A tryptophan sits on a loop of the target, a serine aminopeptidase S33 domain-containing protein from Actinomycetota, and offers its broad indole ring to a 94-residue helical minibinder. The site around it is built mostly from loops.

Target sequence: MSDAVEVDSVDGLKLEAEIDVPETLGGALLLCHPHPQMGGTMNAPLLLALRDRLVAGGWGVLRFNYRGIGSSEGETGTGGPEEGDARGALRRLRQLCPGVPMAVAGWSFGAGVALRILPREPALEAVVAIAPSVRGKEGVTIPVPAAHEVRATAPILVVCGERDEQVSPADARAWAESVPTARYVEVRGANHFFWGQYDRLGDTVASFLDEIL

Starting binder sequence: MTAEEALEVIAAMPRSGPLSALKMAWGVANYMGDLLGGVQRRGRASRRDRAELQRLGNRIDDLLAKAARGEASPREIRELQDVVRRFSELARRN

Predicted structure:
């Protein structure tokens, strides 16, 4: 059962969010949604499918809307301000799911957010980047961190669909290969939206995340 | 978004600027995701229907990407509308 909660961004903006806590809590996961300007919200079907899969596996899952989305305060940016939103959400996740390992997963724009906050969040024990826009796109989203800027010891999973037409699987693979703690998984037959592949994506993500439990 | 709204969005894409066309394409993609999320949550789609949804989805993805780049012909726009309609009907039956 999802419960409505509130997140304070690092700059004080109030953000809408929902928490799902399983009967037996083993880990805590933050989900970062895709591009707000492309209609991305915390209710993106891919994220809901991930939430269902991970909650069934003992993960508390927090989903939130970035600034300017739904009832969240403020205005959308291209990735920078949204980092503060995700960091505030991590603080809230810790309060809601104390005493367990904490991770973040993001899709597309949200994968970039997840990767960019990792160097500044030592409490994160794992990151999942689903279909990251490695190079970014001017006016739309900023790039992921350069490999040398990551500097984190937490494991990172990068997942792309083989047939992704929105971001480059080759660029994502090359980025992951350049980061010592990162692994790359390509989902055969999947596109950027993972249509028809939610079960395979969910199993891939859960298998990786369960390693830190 | 409804199926009819998705078809209207697709029809409008050729007349749109590049950023607008990209946003419209993501609108249709989000609609497709909503349908697939429902199919997955209900859990009753046969192996055959899931395979057909995958086939239609792959074709939609190809055509939608072309439309977003302004590279889809009028015939390809009509095909995109047709496969989205067929996908929607199949997803709703499941």
């Amino acid at each position: 059962m999802s419960d409505a909660v509130e997140v304070d961004s690092v700059d004080g903006l109030k953000l809408e969010a929902e928490i799902d806590v399983p009967e037996t809590l083993g880990g805590a996961l933050l989900l970062c949604h895709p591009h707000p300007q492309m209609g991305g919200t915390m209710n993106a079907p891919l994220l809901l499918a991930l939430r269902d899969r991970l909650v069934a596996g003992g993960w508390g899952v927090l989903r939130f809307n970035y600034r300017g989305i739904g009832s969240s305060e403020g205005e959308t940016g291209t990735g920078g301000p949204e980092e503060g939103d995700a960091r505030g959400a991590l603080r809230r996740l810790r309060q809601l799911c104390p005493g367990v390992p904490m991770a973040v997963a993001g899709w597309s724009f949200g994968a970039g957010v997840a990767l960019r906050i990792l160097p500044r969040e030592p409490a994160l024990e794992a990151v999942v980047a689903i279909a990251p826009s490695v190079r970014g796109k001017e006016g739309v989203t900023i790039p992921v961190p350069a490999a040398h800027e990551v500097r984190a010891t937490a494991p990172i999973l990068v997942v792309c669909g083989e047939r992704d037409e929105q971001v480059s699987p080759a660029d994502a693979r090359a980025w992951a290969e350049s980061v010592p703690t990162a692994r790359y998984v390509e989902v055969r037959g999947a596109n950027h939206f993972f249509w028809g592949q939610y079960d395979r994506l969910g199993d891939t993500v859960a298998s990786f995340l369960d390693e830190i439990l | 978004m409804t199926a009819e709204e998705a078809l209207e969005v697709i029809a409008a894409m050729p007349r749109s600027g590049p950023l607008s066309a990209l946003k419209m394409a993501w609108g249709v993609a989000n609609y497709m995701g909503d349908l697939l999320g429902g199919v997955q949550r209900r859990g009753r789609a046969s192996r055959r229907d899931r395979a057909e949804l995958q086939r239609l989805g792959n074709r939609i993805d190809d055509l939608l990407a072309k439309a977003a780049r302004g590279e889809a012909s009028p015939r390809e726009i009509r095909e995109l509308q047709d496969v989205v309609r067929r996908f929607s009907e199949l997803a709703r039956r499941n």

Each round makes one swap in the parent sequence, meaning the best binder so far, and is judged against it. All structures and effects here come from computational prediction and scoring of the interface, and none has been confirmed by experiment.

## Round 1: D61R

Q: What happens when D61R reverses a charge on the binder's third helix?

A: Predicted affinity falls sharply. Asp61 rests against the target's Asn191 and Trp195, whereas with arginine the binder cannot be placed with confidence. A long, positive side chain may fit poorly here, but there are no reliable contacts to show why. Asp61 stays.

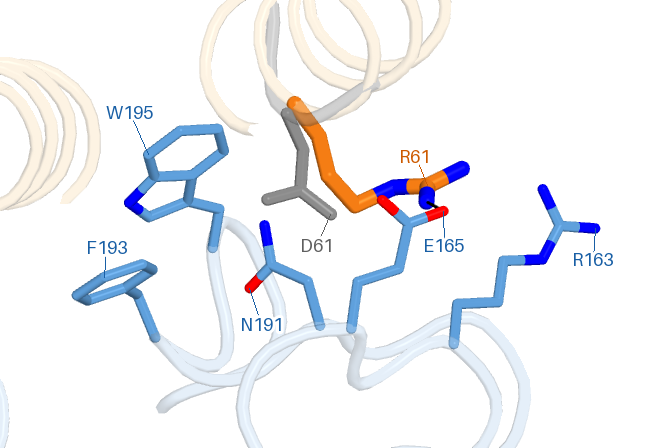
The D61R swap, with the old side chain in gray, the new one in orange, and target residues including Asn191 and Trp195 in blue. The close-ups each come from a single predicted structure, whose polar contacts are dashed; the description keeps to bonds found in a majority of the models.

## Round 2: N30L

Q: N30L trades an amide on the second helix for a hydrocarbon of similar size. How does the design respond?

A: Predicted affinity increases, and Leu30 enters the parent sequence. Asn30 hydrogen-bonds to the backbone of the target's Met38, while leucine lies against the target's Gly39 and Trp107. Elsewhere, binder Trp26 gains contact with Trp107, and hydrogen bonds form from the binder's Ala29 backbone to target Trp195 and from binder Asn58 to target Arg163. Nonpolar packing and these adjustments probably outweigh the lost bond.

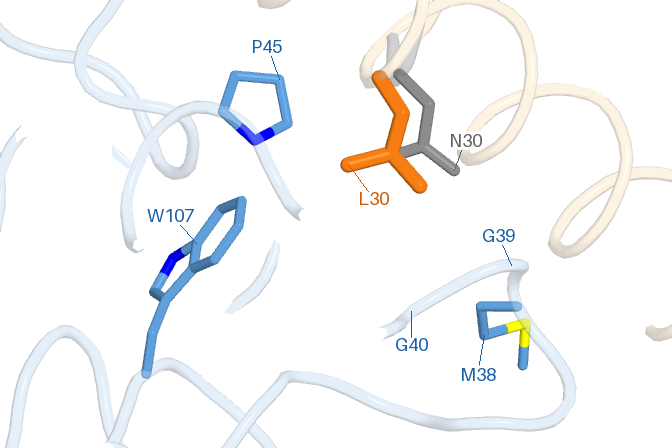
N30L with the target's Met38, Gly39 and Trp107.

## Round 3: W26Y

Q: What follows when W26Y exchanges one aromatic side chain for another on the second helix?

A: There is a large decrease in predicted affinity. Trp26 touches the target's Pro34, Met38, Trp107, His192 and Phe193 and hydrogen-bonds to its Gln166. Tyrosine loses Pro34 and Trp107 and bonds to His192 instead. Its smaller ring seems unable to fill the space as the indole does, and Trp26 is kept.

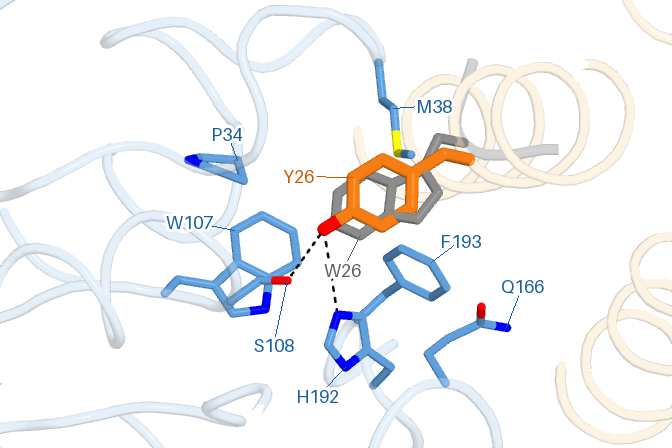
W26Y among the target's Pro34, Trp107, Gln166 and His192.

## Round 4: L36G

Q: L36G removes a side chain farther along the second helix. What is the effect?

A: Predicted affinity falls. Leu36 leans on the target's Trp195, and glycine makes no lasting contact in its place. The likely cost is lost hydrophobic cover for the ring, perhaps compounded by glycine's tendency to loosen a helix. The leucine remains.

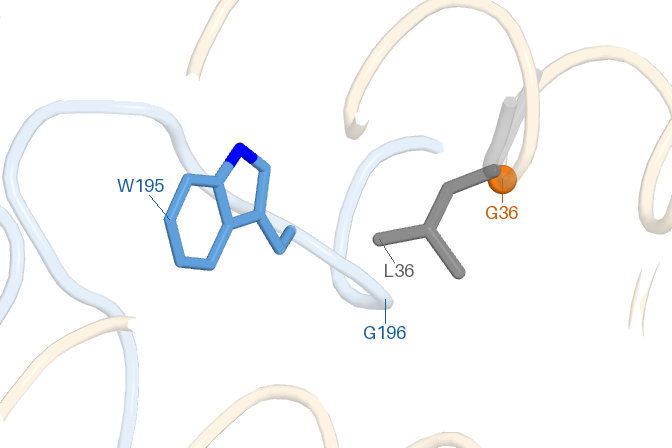
L36G beside the target's Trp195 and Gly196.

## Round 5: G33S

Q: And if G33S adds a small polar side chain to the same helix?

A: Predicted affinity rises, so Ser33 is carried forward with Leu30. Gly33 only grazes the target's Pro45, Trp195 and Tyr198. Serine settles against Pro45 and hydrogen-bonds to Trp195, while the bond from the binder's Ala29 backbone to Trp195 disappears. The benefit plausibly comes from filling a small gap with a group that can also bond to the tryptophan.

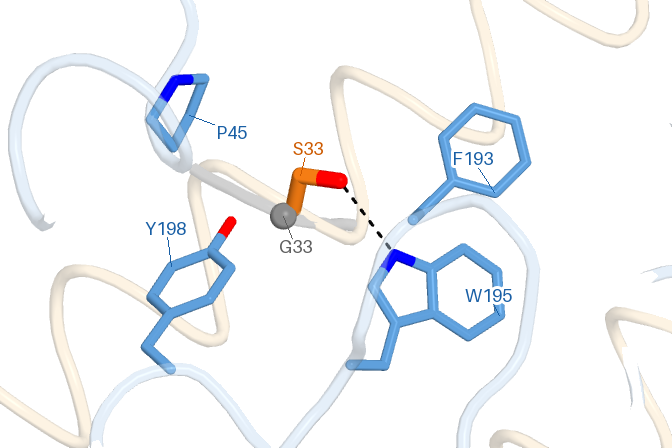
G33S with the target's Pro45, Trp195 and Tyr198.

## Round 6: W26F

Q: How does W26F fare, with a purely hydrocarbon ring at binder position 26?

A: Predicted affinity decreases. Phenylalanine still meets the target's Met38, His192 and Phe193, but it loses Pro34 and has no side-chain donor for the bond to Gln166. This suggests that both the reach of the indole and its NH group are useful. The parent sequence keeps tryptophan.

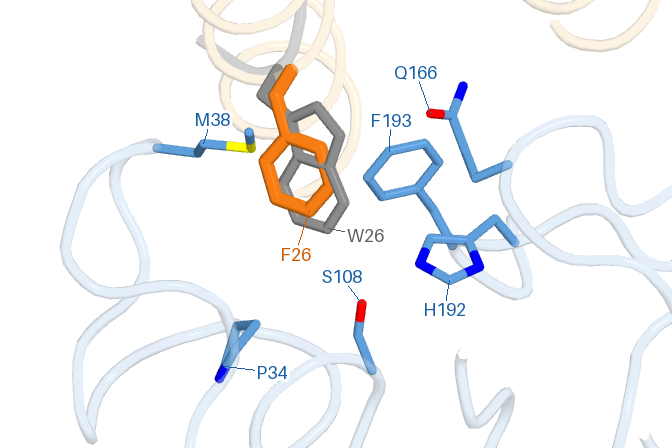
W26F among the target's Pro34, Met38, Gln166, His192 and Phe193.

## Round 7: S33M

Q: S33M puts a long, flexible, nonpolar side chain on the second helix. What results?

A: A steep fall in predicted affinity results, and the swap is dropped. Methionine keeps the contact with target Pro45 and adds the target's Leu46, Trp107, Phe193 and Tyr198. It also touches Trp195, but without serine's hydrogen bond. A longer list of neighbors need not mean a better fit, and here it may signal crowding.

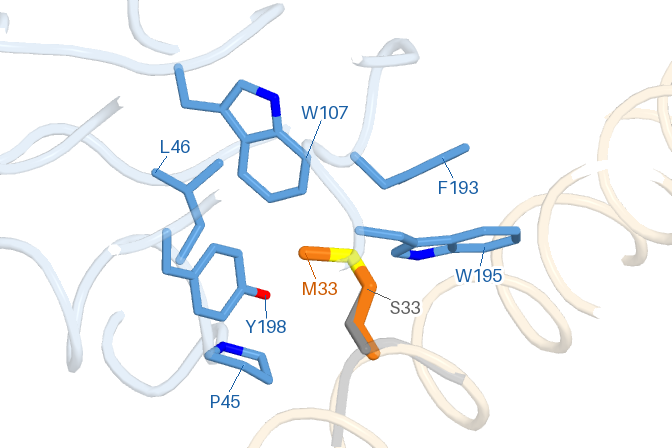
S33M amid the target's Pro45, Leu46, Trp107, Phe193, Trp195 and Tyr198.

## Round 8: S33T

Q: What about S33T, which keeps the hydroxyl and adds a methyl group?

A: Predicted affinity decreases greatly. Like serine, threonine touches the target's Pro45 and hydrogen-bonds to its Trp195, so the contacts do not explain the result. One possibility is that a side chain branching so near the backbone sits badly in a tight spot on a helix. Ser33 is retained.

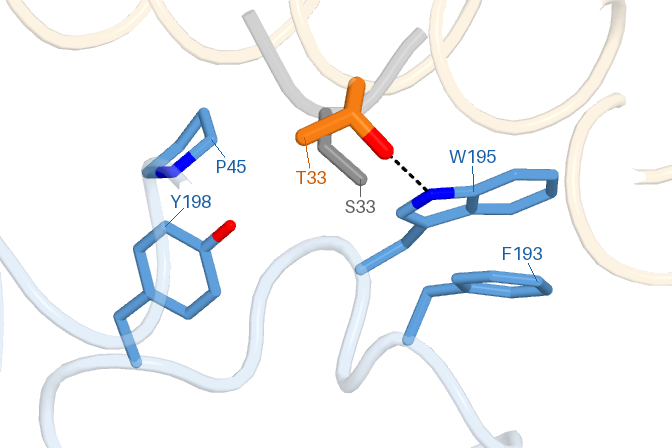
S33T near the target's Pro45 and Trp195.

## Round 9: L22M

Q: L22M introduces an unbranched side chain early in the second helix. Where does that leave the design?

A: Predicted affinity is about the same. Leu22 lies against the target's Met38, and methionine keeps that contact while reaching the target's Lys137 and Val140. The added contact may be too peripheral to count, or offset by the cost of ordering a flexible chain. Leu22 stays.

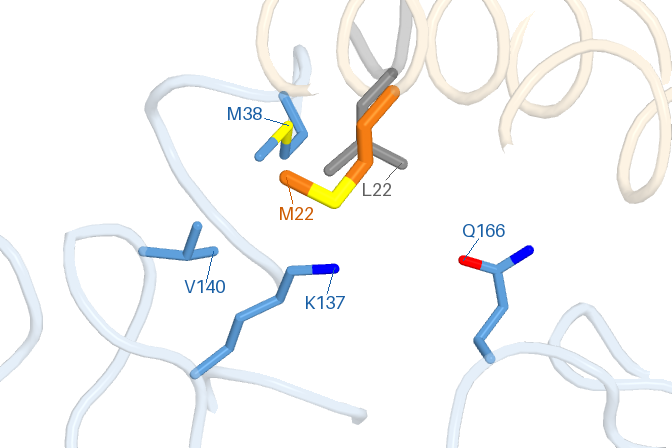
L22M with the target's Met38, Lys137 and Val140.

## Round 10: L19F

Q: One helical turn earlier, what does an aromatic ring do in L19F?

A: It leaves predicted affinity essentially unchanged. Leu19 just brushes the target's Met38 and Val140, and phenylalanine makes fuller contact with both. Extra packing at this edge of the site appears to be worth little, and the swap is not kept.

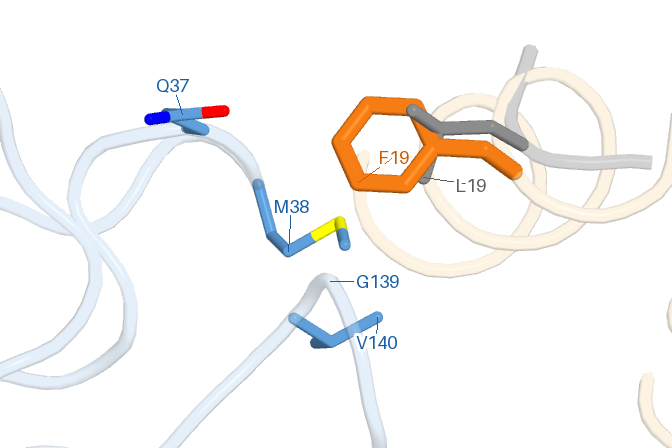
L19F beside the target's Met38 and Val140.

## Round 11: W26Y

Q: With Ser33 now in the parent sequence, how does W26Y turn out?

A: Again predicted affinity falls a long way, and Trp26 stays. Tyrosine touches the target's Met38, Gln166, His192 and Phe193, but loses Pro34 and moves the hydrogen bond from Gln166 to His192. Phenylalanine costs less in the same parent sequence, which hints that the hydroxyl is awkwardly placed despite finding a partner.

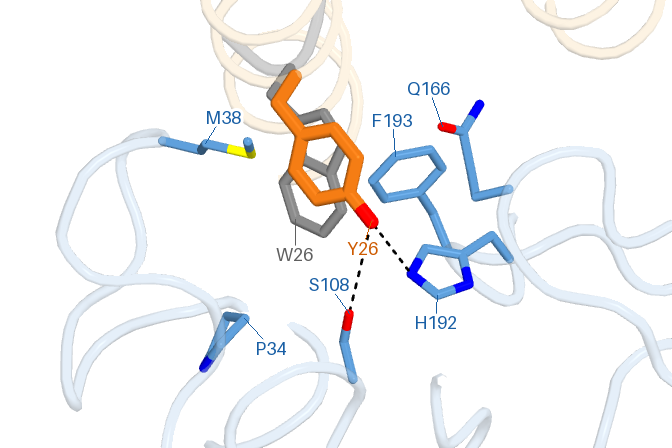
W26Y with the target's Pro34, Met38, Gln166, His192 and Phe193.

## Round 12: G57A

Q: G57A adds a methyl group to the third helix. What comes of it?

A: Predicted affinity holds steady. Gly57 hardly reaches the target's Trp195, whereas alanine rests on it, and binder Gln54 gains a hydrogen bond to the Trp195 backbone. These contacts look helpful and do not explain the flat result. The parent sequence keeps Gly57.

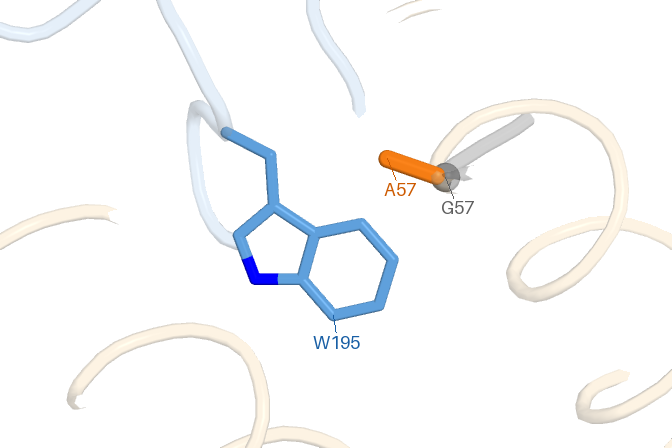
G57A next to the target's Trp195.

## Round 13: S33W

Q: What happens when S33W brings another indole to the second helix?

A: Predicted affinity decreases sharply, and the swap is set aside. Ser33 fits against the target's Pro45 and bonds to its Trp195, but the tryptophan variant yields no trustworthy arrangement of the complex. Taken with methionine and threonine, it suggests that there is room for serine and little more.

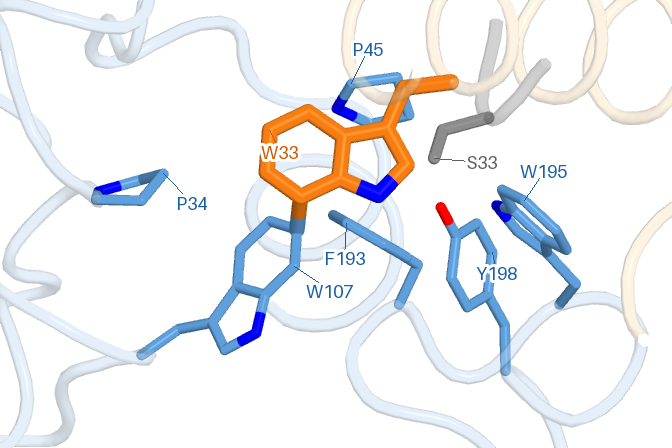
S33W with the target's Pro45, Trp107, Phe193 and Trp195.

## Round 14: A65N

Q: A65N places a neutral amide on the third helix. How does it compare?

A: Predicted affinity rises, and Asn65 joins the parent sequence. Ala65 touches the target's Glu165 in the starting design but has no consistent contact by this round. Asparagine reaches Glu165 and hydrogen-bonds to the neighboring Gln166. An amide can both donate and accept hydrogen bonds, which probably suits this polar loop.

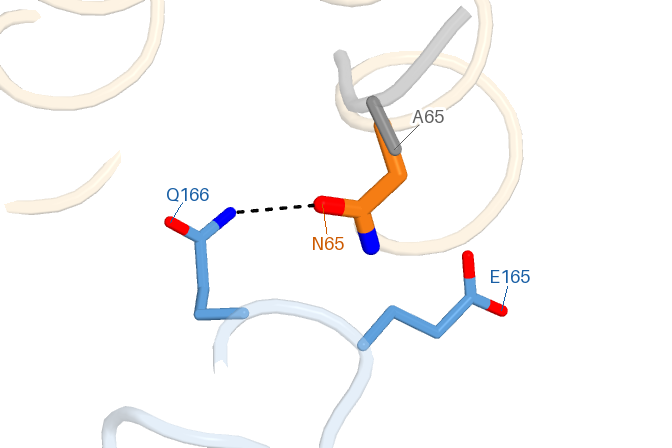
A65N beside the target's Glu165 and Gln166.

## Round 15: L19Y

Q: What does L19Y do, with a ring and a hydroxyl early in the second helix?

A: No clear change in predicted affinity follows. Tyrosine firms up leucine's faint contact with the target's Met38 and Val140 and adds a hydrogen bond to its Gln37. A bond at the rim may simply replace one to water. As with phenylalanine, the swap is tolerated but not carried forward.

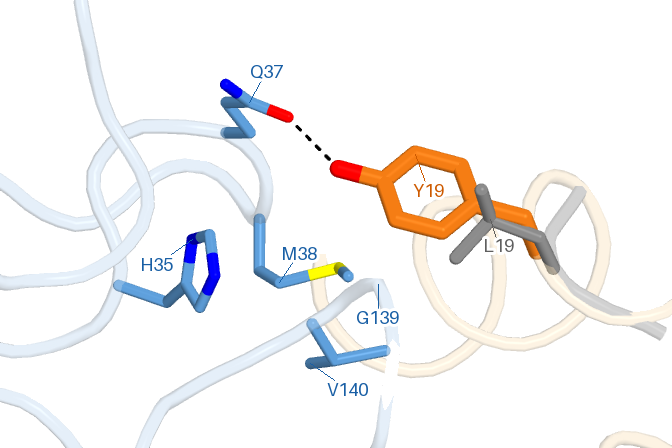
L19Y with the target's Gln37, Met38 and Val140.

## Round 16: D34E

Q: D34E lengthens an acidic side chain on the second helix. What is the outcome?

A: Predicted affinity stays level. Asp34 skims the target's Pro45, and glutamate lies more fully against it. Neither has a charged partner on the target, which may be why the added length matters so little. Asp34 remains.

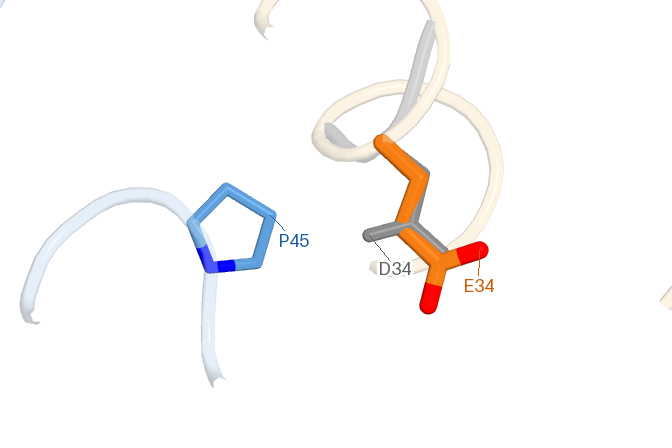
D34E near the target's Pro45.

## Round 17: D34N

Q: And if D34N removes that charge while keeping the shape?

A: Predicted affinity is once more about the same, so the parent sequence stands. Asparagine also makes fuller contact with the target's Pro45 than aspartate does. Together, the two swaps suggest that modest changes of length or charge count for little here.

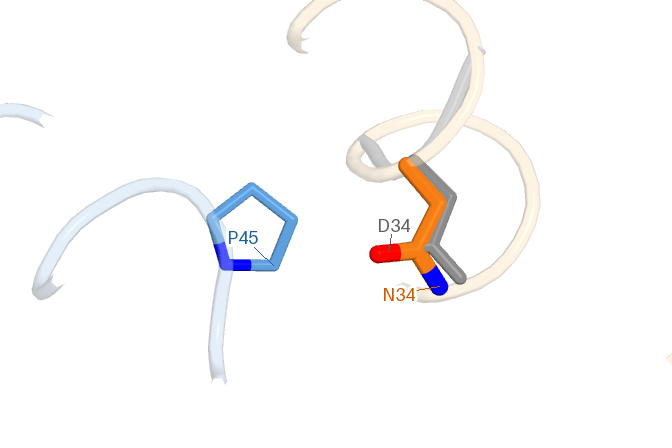
D34N next to the target's Pro45.

## What the predictions favor

The best design overall carries N30L, G33S and A65N. Its predicted affinity is far above that of the start, and its interface is modelled with confidence.

Final binder sequence: MTAEEALEVIAAMPRSGPLSALKMAWGVALYMSDLLGGVQRRGRASRRDRAELQRLGNRIDDLLNKAARGEASPREIRELQDVVRRFSELARRN

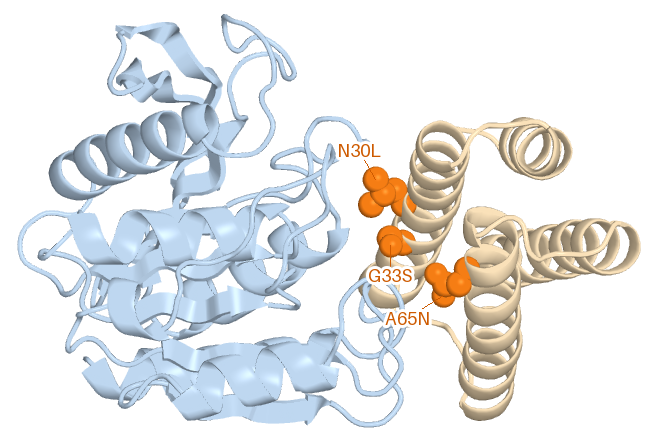
The whole final complex, with the target in pale blue, the binder in pale orange and the side chains that differ from the start as orange spheres.

In the predictions, the binder's second helix carries most of the interface. They favor tryptophan at position 26, where it spans the target's Pro34, Met38, His192 and Phe193 and bonds to Gln166. They prefer leucine to asparagine at position 30, against target Gly39. The target's Trp195 is best served by a small hydrogen-bonding serine at binder position 33 and a hydrophobic leucine at 36. Binder Met32 and Ile60 also cover that residue, though no round tests them.

The third helix meets the more polar part of the site. Here the predictions favor keeping Asp61, which bonds to target Asn191 in the final model, and placing asparagine at 65, beside target Glu165 and Gln166. Binder positions 19, 22, 34 and 57 accept the swaps tried without clear gain, even when contacts are added.

The changes to avoid in the binder, according to the predictions, are a smaller ring at 26, a side chain bulkier than serine at 33, glycine at 36 and arginine at 61.